Client: My antibody Fv covers a mostly helical patch and an adjoining loop on an AsnC family transcriptional regulator.

Target: MGVSVIAPKEPRRSRPAADETSAAPYAAFDPIDRQILDLLQTDGRIKLSELGRRVRLSPAAVTERVRRLEESGAVTGYGARVSPARLGYGLQAFIRVNPHGGHTLKHPRTLELTARPEVLEVHHVVGQDCWILKVAVTDTVHLEEILEQTSALGRTTTSIVLSTPVEGKPLLPPDRKRP

Starting design: VH: EVQLQESGPSLVKPSQTLSLTCSVTGDSVKSNIWSWIRKFPGNKLEYMGYIAPKGETFYHPSLKSRISITRDTSKNQHYLQLSSVTTEDTATYYCANFALTYWGEGTLVTVSA VL: DIVLTQSPATLSVTPGDSVSLSCRASQSVSDYLHWYQQKSHESPRLLIKYANKLMSGIPSRFSGSGSGTDFTLSINSVETEDFGMYFCQQAYTQNMTFGGGTKLEIK

What does that surface offer?

Consultant: Target P108 and L111 offer nonpolar surface, among the charged K106, R109 and E112 and loop histidines H103 and H107. On the binder, heavy I33, Y50 and F98 rest against L111, while light Y32, K49 and Y50 make polar contacts. Numbering is sequential along each chain, and binder residues are marked heavy or light. Every structure and outcome here is computed, with nothing measured in an assay.

Client: The first step is light Y32F/Y50F/Y92M. Is it going to bind worse or better?

Consultant: Far worse, by prediction, so the start remains the current lead. Light Y32 hydrogen-bonds to target H103, light Y50 to E112, and light Y92, through its backbone, to H107. The variant has no reliable placement. Phenylalanine lacks the hydroxyl for the first two bonds, a plausible cost, though no swap is isolated.

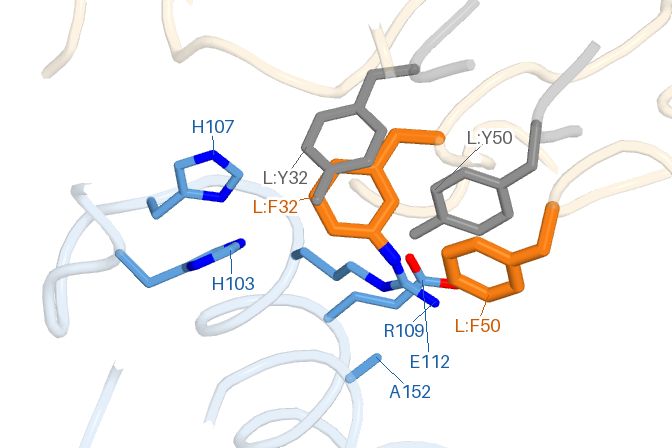
Light Y32F/Y50F near target H103, H107, R109 and E112, with old side chains gray, new ones orange and target residues blue. These views use one predicted model apiece and draw its polar contacts as dashes; the text goes by what most predictions agree on, which may be fewer bonds.

Client: Does light A91V outperform the current lead?

Consultant: Yes, it is predicted to bind better and becomes the lead. Both side chains only graze target H107 and P108. The pose shifts and light D31 loses its salt bridge to R109, so the contacts don't explain the gain.

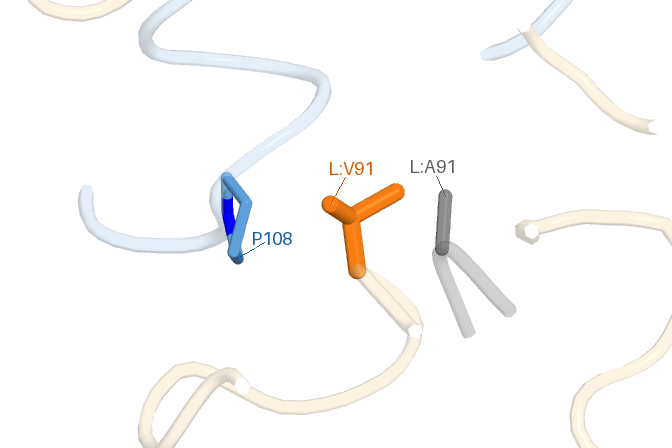
Light A91V beside target P108.

Client: Is heavy E56D with light V91A/Q94E an improvement or a regression?

Consultant: A large predicted regression. In a shifted pose, heavy D56 gains a salt bridge to target K106, and light E94 packs against that lysine, which glutamine only brushes. However, light Y50 stops packing against E112. Undoing the helpful valine may contribute.

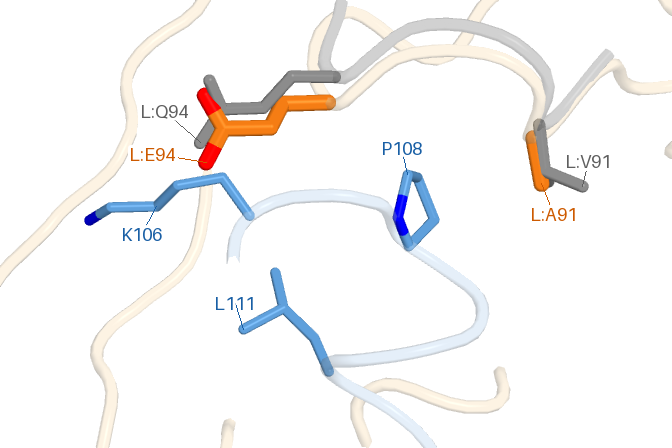
Light V91A/Q94E near target K106, P108 and L111, with the old binder laid onto the new pose.

Client: What happens to affinity with heavy G26L and light K49H/M96Y?

Consultant: Predicted affinity falls sharply, and no dependable pose emerges. In the lead, light K49 pairs with target E112, light M96 rests on P108, and heavy G26 has no steady contact. Mostly uncharged histidine probably weakens the pairing, and rigid tyrosine may fit P108 poorly.

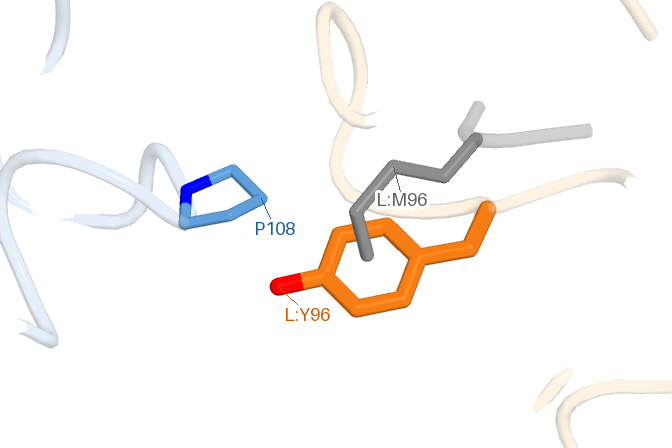
Light M96Y beside target P108.

Client: Rate heavy I33V with light Y32V/T93N: helps, hurts or neutral?

Consultant: It hurts badly in the prediction, leaving the placement uncertain. In the lead, light Y32 hydrogen-bonds to target H103 and R109 and lies against H107 and R109, which valine probably cannot reproduce. Shortening heavy I33 could also cost contact with L111, whereas light T93 only skims P108.

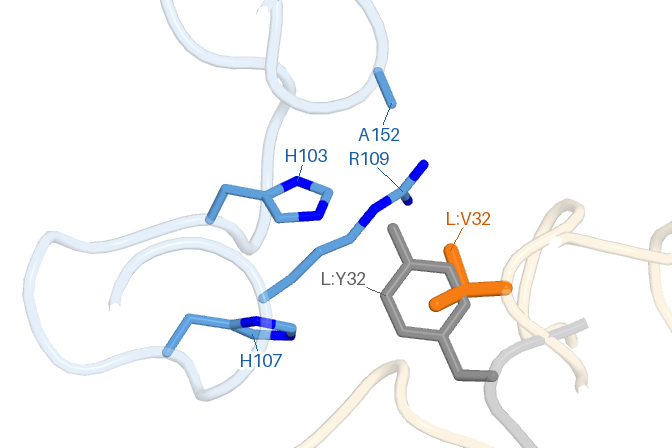
Light Y32V near target H103, H107 and R109.

Client: Would switching to light K49P improve our hit?

Consultant: No, it is a major predicted setback, with no trustworthy pose. This single framework swap removes the charge that pairs with target E112, and proline may also distort the backbone.

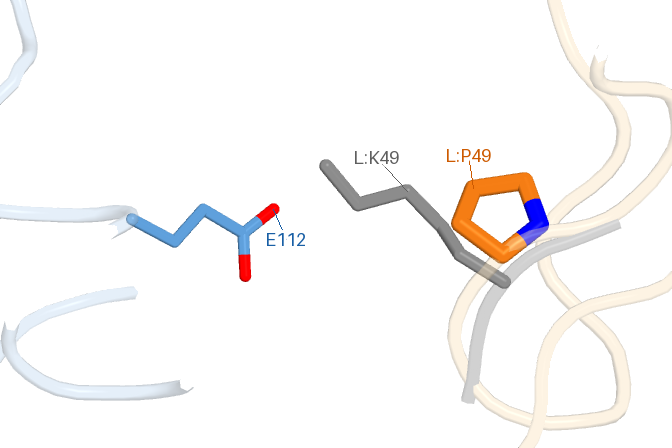
Light K49P near target E112, with the variant laid onto the earlier pose.

Client: Will heavy V29I/N32Q with light D31E bind worse or better?

Consultant: Far worse, as modelled. The pose shifts, and light E31 turns a faint contact with target R109 into a salt bridge. Heavy Q32 brushes P117 as well as A115, and heavy position 29 still makes no lasting contact. These contacts don't account for the loss.

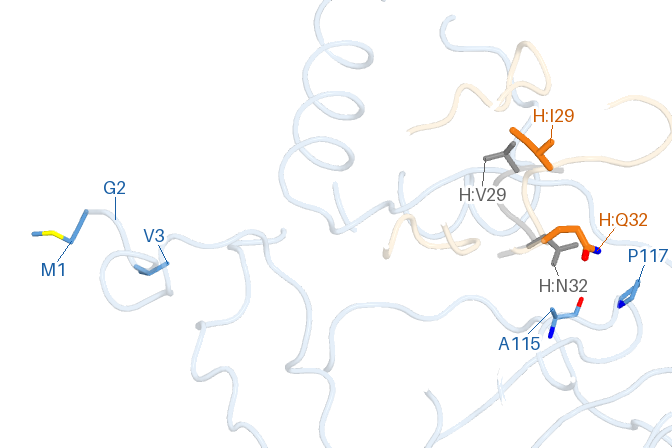
Heavy V29I/N32Q with target M1, G2, V3, A115 and P117.

Client: Does heavy S31G/P53Q with light Y92E outperform the current lead?

Consultant: Yes, predicted binding improves, and all three swaps carry forward. Heavy Q53 hydrogen-bonds to the backbone of target T114, whereas proline makes no consistent contact. Light E92 keeps the backbone bond to H107, and heavy position 31 stays uninvolved. As the pose shifts, light Q94 settles against K106 and light Y32 loses its bond to R109. Heavy Q53's amide may help, but its effect isn't isolated.

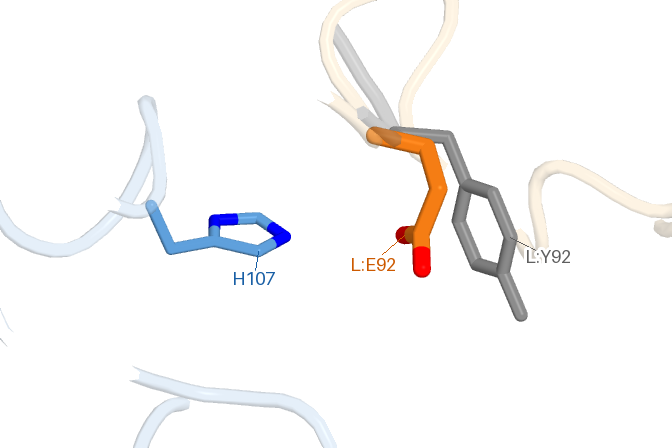
Light Y92E beside target H107.

Client: Is heavy N32G/Y50N with light Y32W an improvement or a regression?

Consultant: A steep computed regression. Heavy N50 loses tyrosine's packing against target L111, and heavy G32 loses a glancing contact with A115. Light W32 still lies against H103, H107 and R109 but drops the H103 hydrogen bond, while light Y50 loses packing against E112. Both nonpolar and polar losses may count.

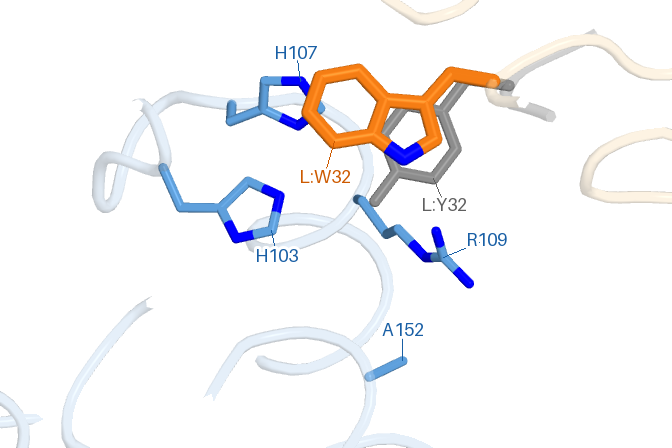
Light Y32W near target H103, H107 and R109.

Client: What happens to affinity with light E92L/T93M/Q94D?

Consultant: Expected affinity drops steeply, with no convincing pose. In the lead, this loop makes a backbone hydrogen bond to target H107, grazes P108 and leans on K106. Changing three consecutive residues may reshape it, even though aspartate's charge should suit K106.

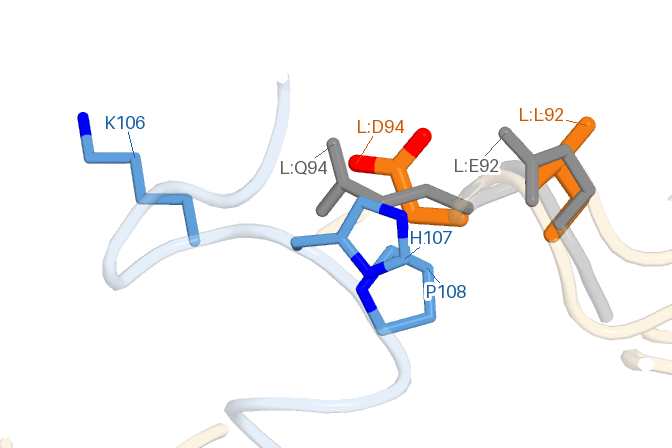
Light E92L/Q94D near target K106, H107 and P108.

Client: Rate light D31S/Y50T/E92F: helps, hurts or neutral?

Consultant: It hurts predicted binding greatly, and the pose is unresolved. In this lead, light D31 pairs with target R109 again, light Y50 covers R109 and hydrogen-bonds to E112, and light E92 bonds to H107. Serine lacks the charge and threonine the reach, so several contacts may fail together.

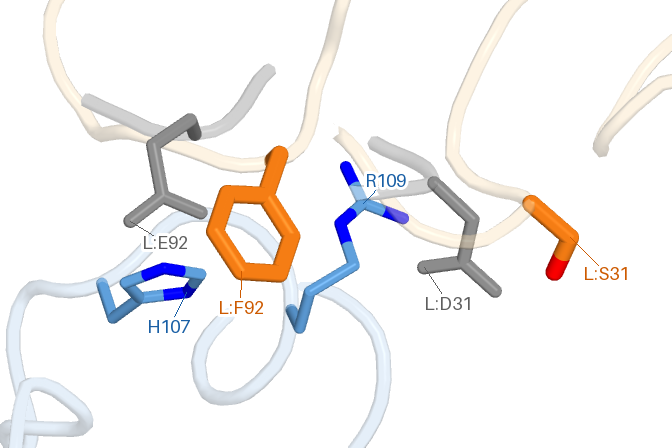
Light D31S/E92F near target H107 and R109.

Client: Would switching to heavy A52D/L100M improve our hit?

Consultant: Yes, it is a predicted improvement and becomes the lead. Neither position contacts the target steadily before or after, but heavy E56 gains a salt bridge to target K106. The benefit may be indirect, and either swap could be responsible.

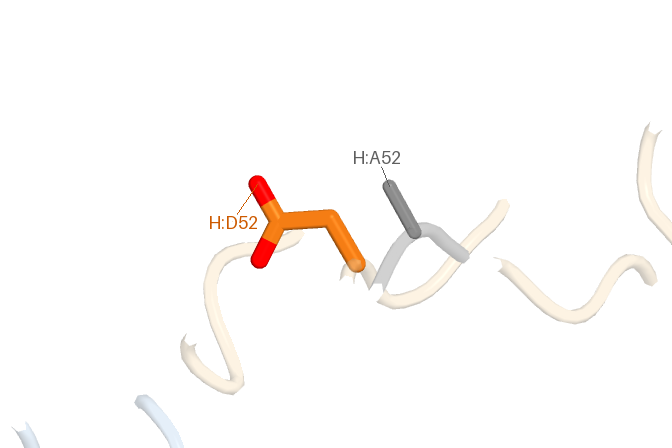
Heavy A52D, with no target residue close enough to draw.

Client: Is light Y50H going to bind worse or better?

Consultant: Worse, by prediction. Histidine hydrogen-bonds to target R109 and E112, and light D31 gains a salt bridge to R109 as the pose shifts. Tyrosine's packing against E112 is lost, however, so the smaller ring may fit less well despite the added polar contacts.

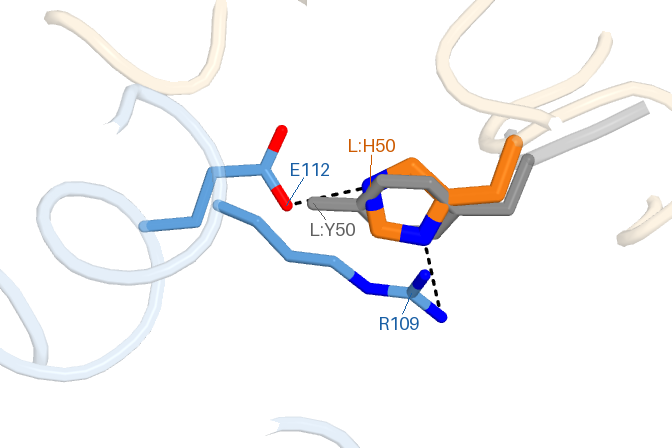
Light Y50H beside target R109 and E112.

Client: Does light K49D outperform the current lead?

Consultant: No, it is predicted to underperform severely, without a credible pose. Lysine's salt bridge to target E112 gives way to a likely repulsion between acids. Along with the histidine and proline variants at light 49, this suggests the position needs positive charge.

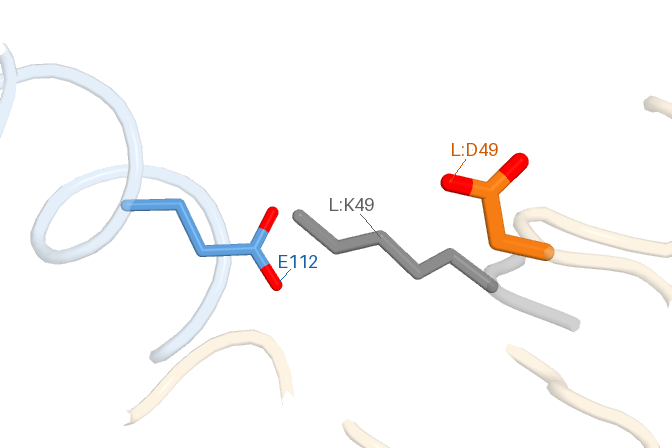
Light K49D beside target E112.

Client: Is light Y50F an improvement or a regression?

Consultant: A predicted regression, so the lead is unchanged. The ring still rests on target R109 and E112, but the hydrogen bond to E112 disappears. Light D31 pairing with R109 and light K49 packing against E112 don't compensate. Together with the light Y50H result, this suggests that tyrosine's ring and hydroxyl both matter.

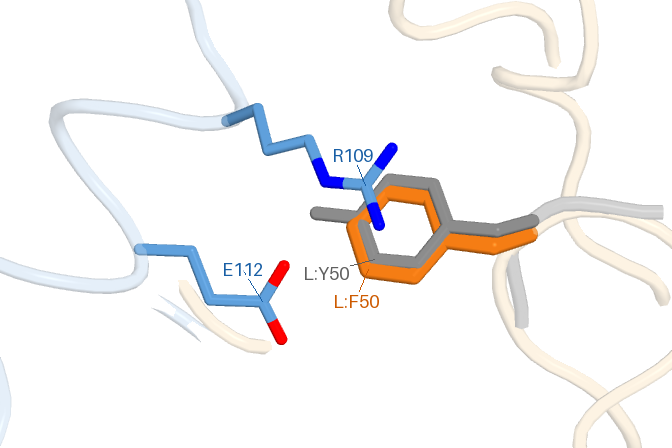
Light Y50F beside target R109 and E112.

Client: What happens to affinity with heavy K54R and light S30K?

Consultant: Predicted affinity holds about steady, so neither swap is kept. Neither old residue touches the target consistently. Light K30 now hydrogen-bonds to the backbone of target G101, while heavy R54 puts positive charge near target K106. The effects may cancel.

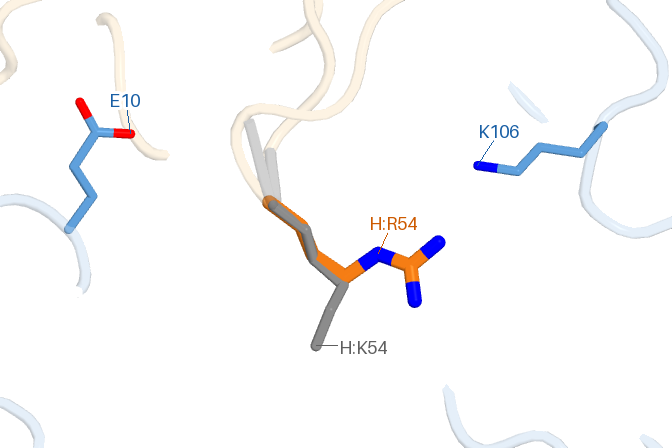
Heavy K54R near target E10 and K106.

Client: Rate heavy G55A/F98I with light S30K: helps, hurts or neutral?

Consultant: It helps predicted binding and becomes the lead. Heavy F98 touches target P108, L111 and E112, whereas isoleucine keeps only L111. The pose shifts, and heavy A99 takes over packing against E112 from light Y50. Light K30 merely brushes G101, and heavy position 55 stays uninvolved. The smaller isoleucine may let the target's helix settle differently, but no swap earns sole credit.

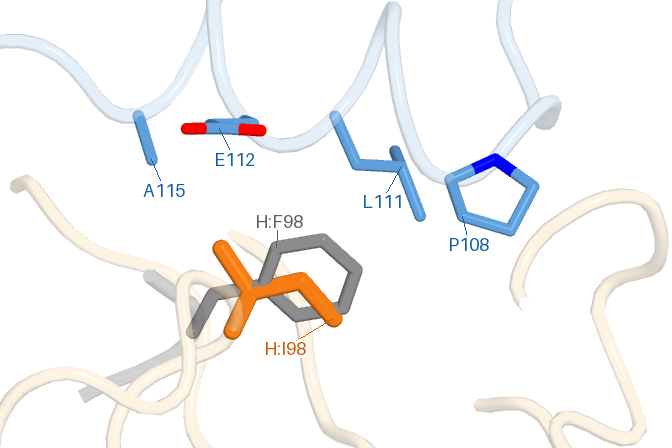
Heavy F98I near target P108, L111, E112 and A115.

Client: Which design is best overall?

Consultant: This last lead, predicted to bind far better than the start. It carries heavy S31G/A52D/P53Q/G55A/F98I/L100M and light S30K/A91V/Y92E.

Final design: VH: EVQLQESGPSLVKPSQTLSLTCSVTGDSVKGNIWSWIRKFPGNKLEYMGYIDQKAETFYHPSLKSRISITRDTSKNQHYLQLSSVTTEDTATYYCANIAMTYWGEGTLVTVSA VL: DIVLTQSPATLSVTPGDSVSLSCRASQSVKDYLHWYQQKSHESPRLLIKYANKLMSGIPSRFSGSGSGTDFTLSINSVETEDFGMYFCQQVETQNMTFGGGTKLEIK

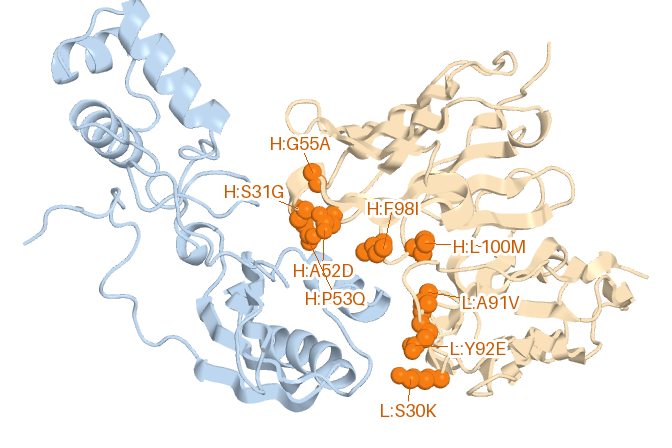
The final complex, with the target pale blue, the binder pale orange and side chains that differ from the start as orange spheres.

Client: What does this target want from a binder?

Consultant: The predictions favor lysine at light 49 for target E112, with tyrosines at light 32 and 50 that pack against R109 and hydrogen-bond to H103 and E112, respectively. They favor nonpolar cover for L111 from heavy I33, Y50 and I98, and for P108 from light M96, with valine at light 91. In the final model, acidic heavy D52 and E56 pair with K106, heavy Q53 bonds to the T114 backbone, and light E92 bonds to H107. The predictions argue against removing light K49's charge, replacing those tyrosines, or trusting an extra salt bridge alone, since several losing variants gain one.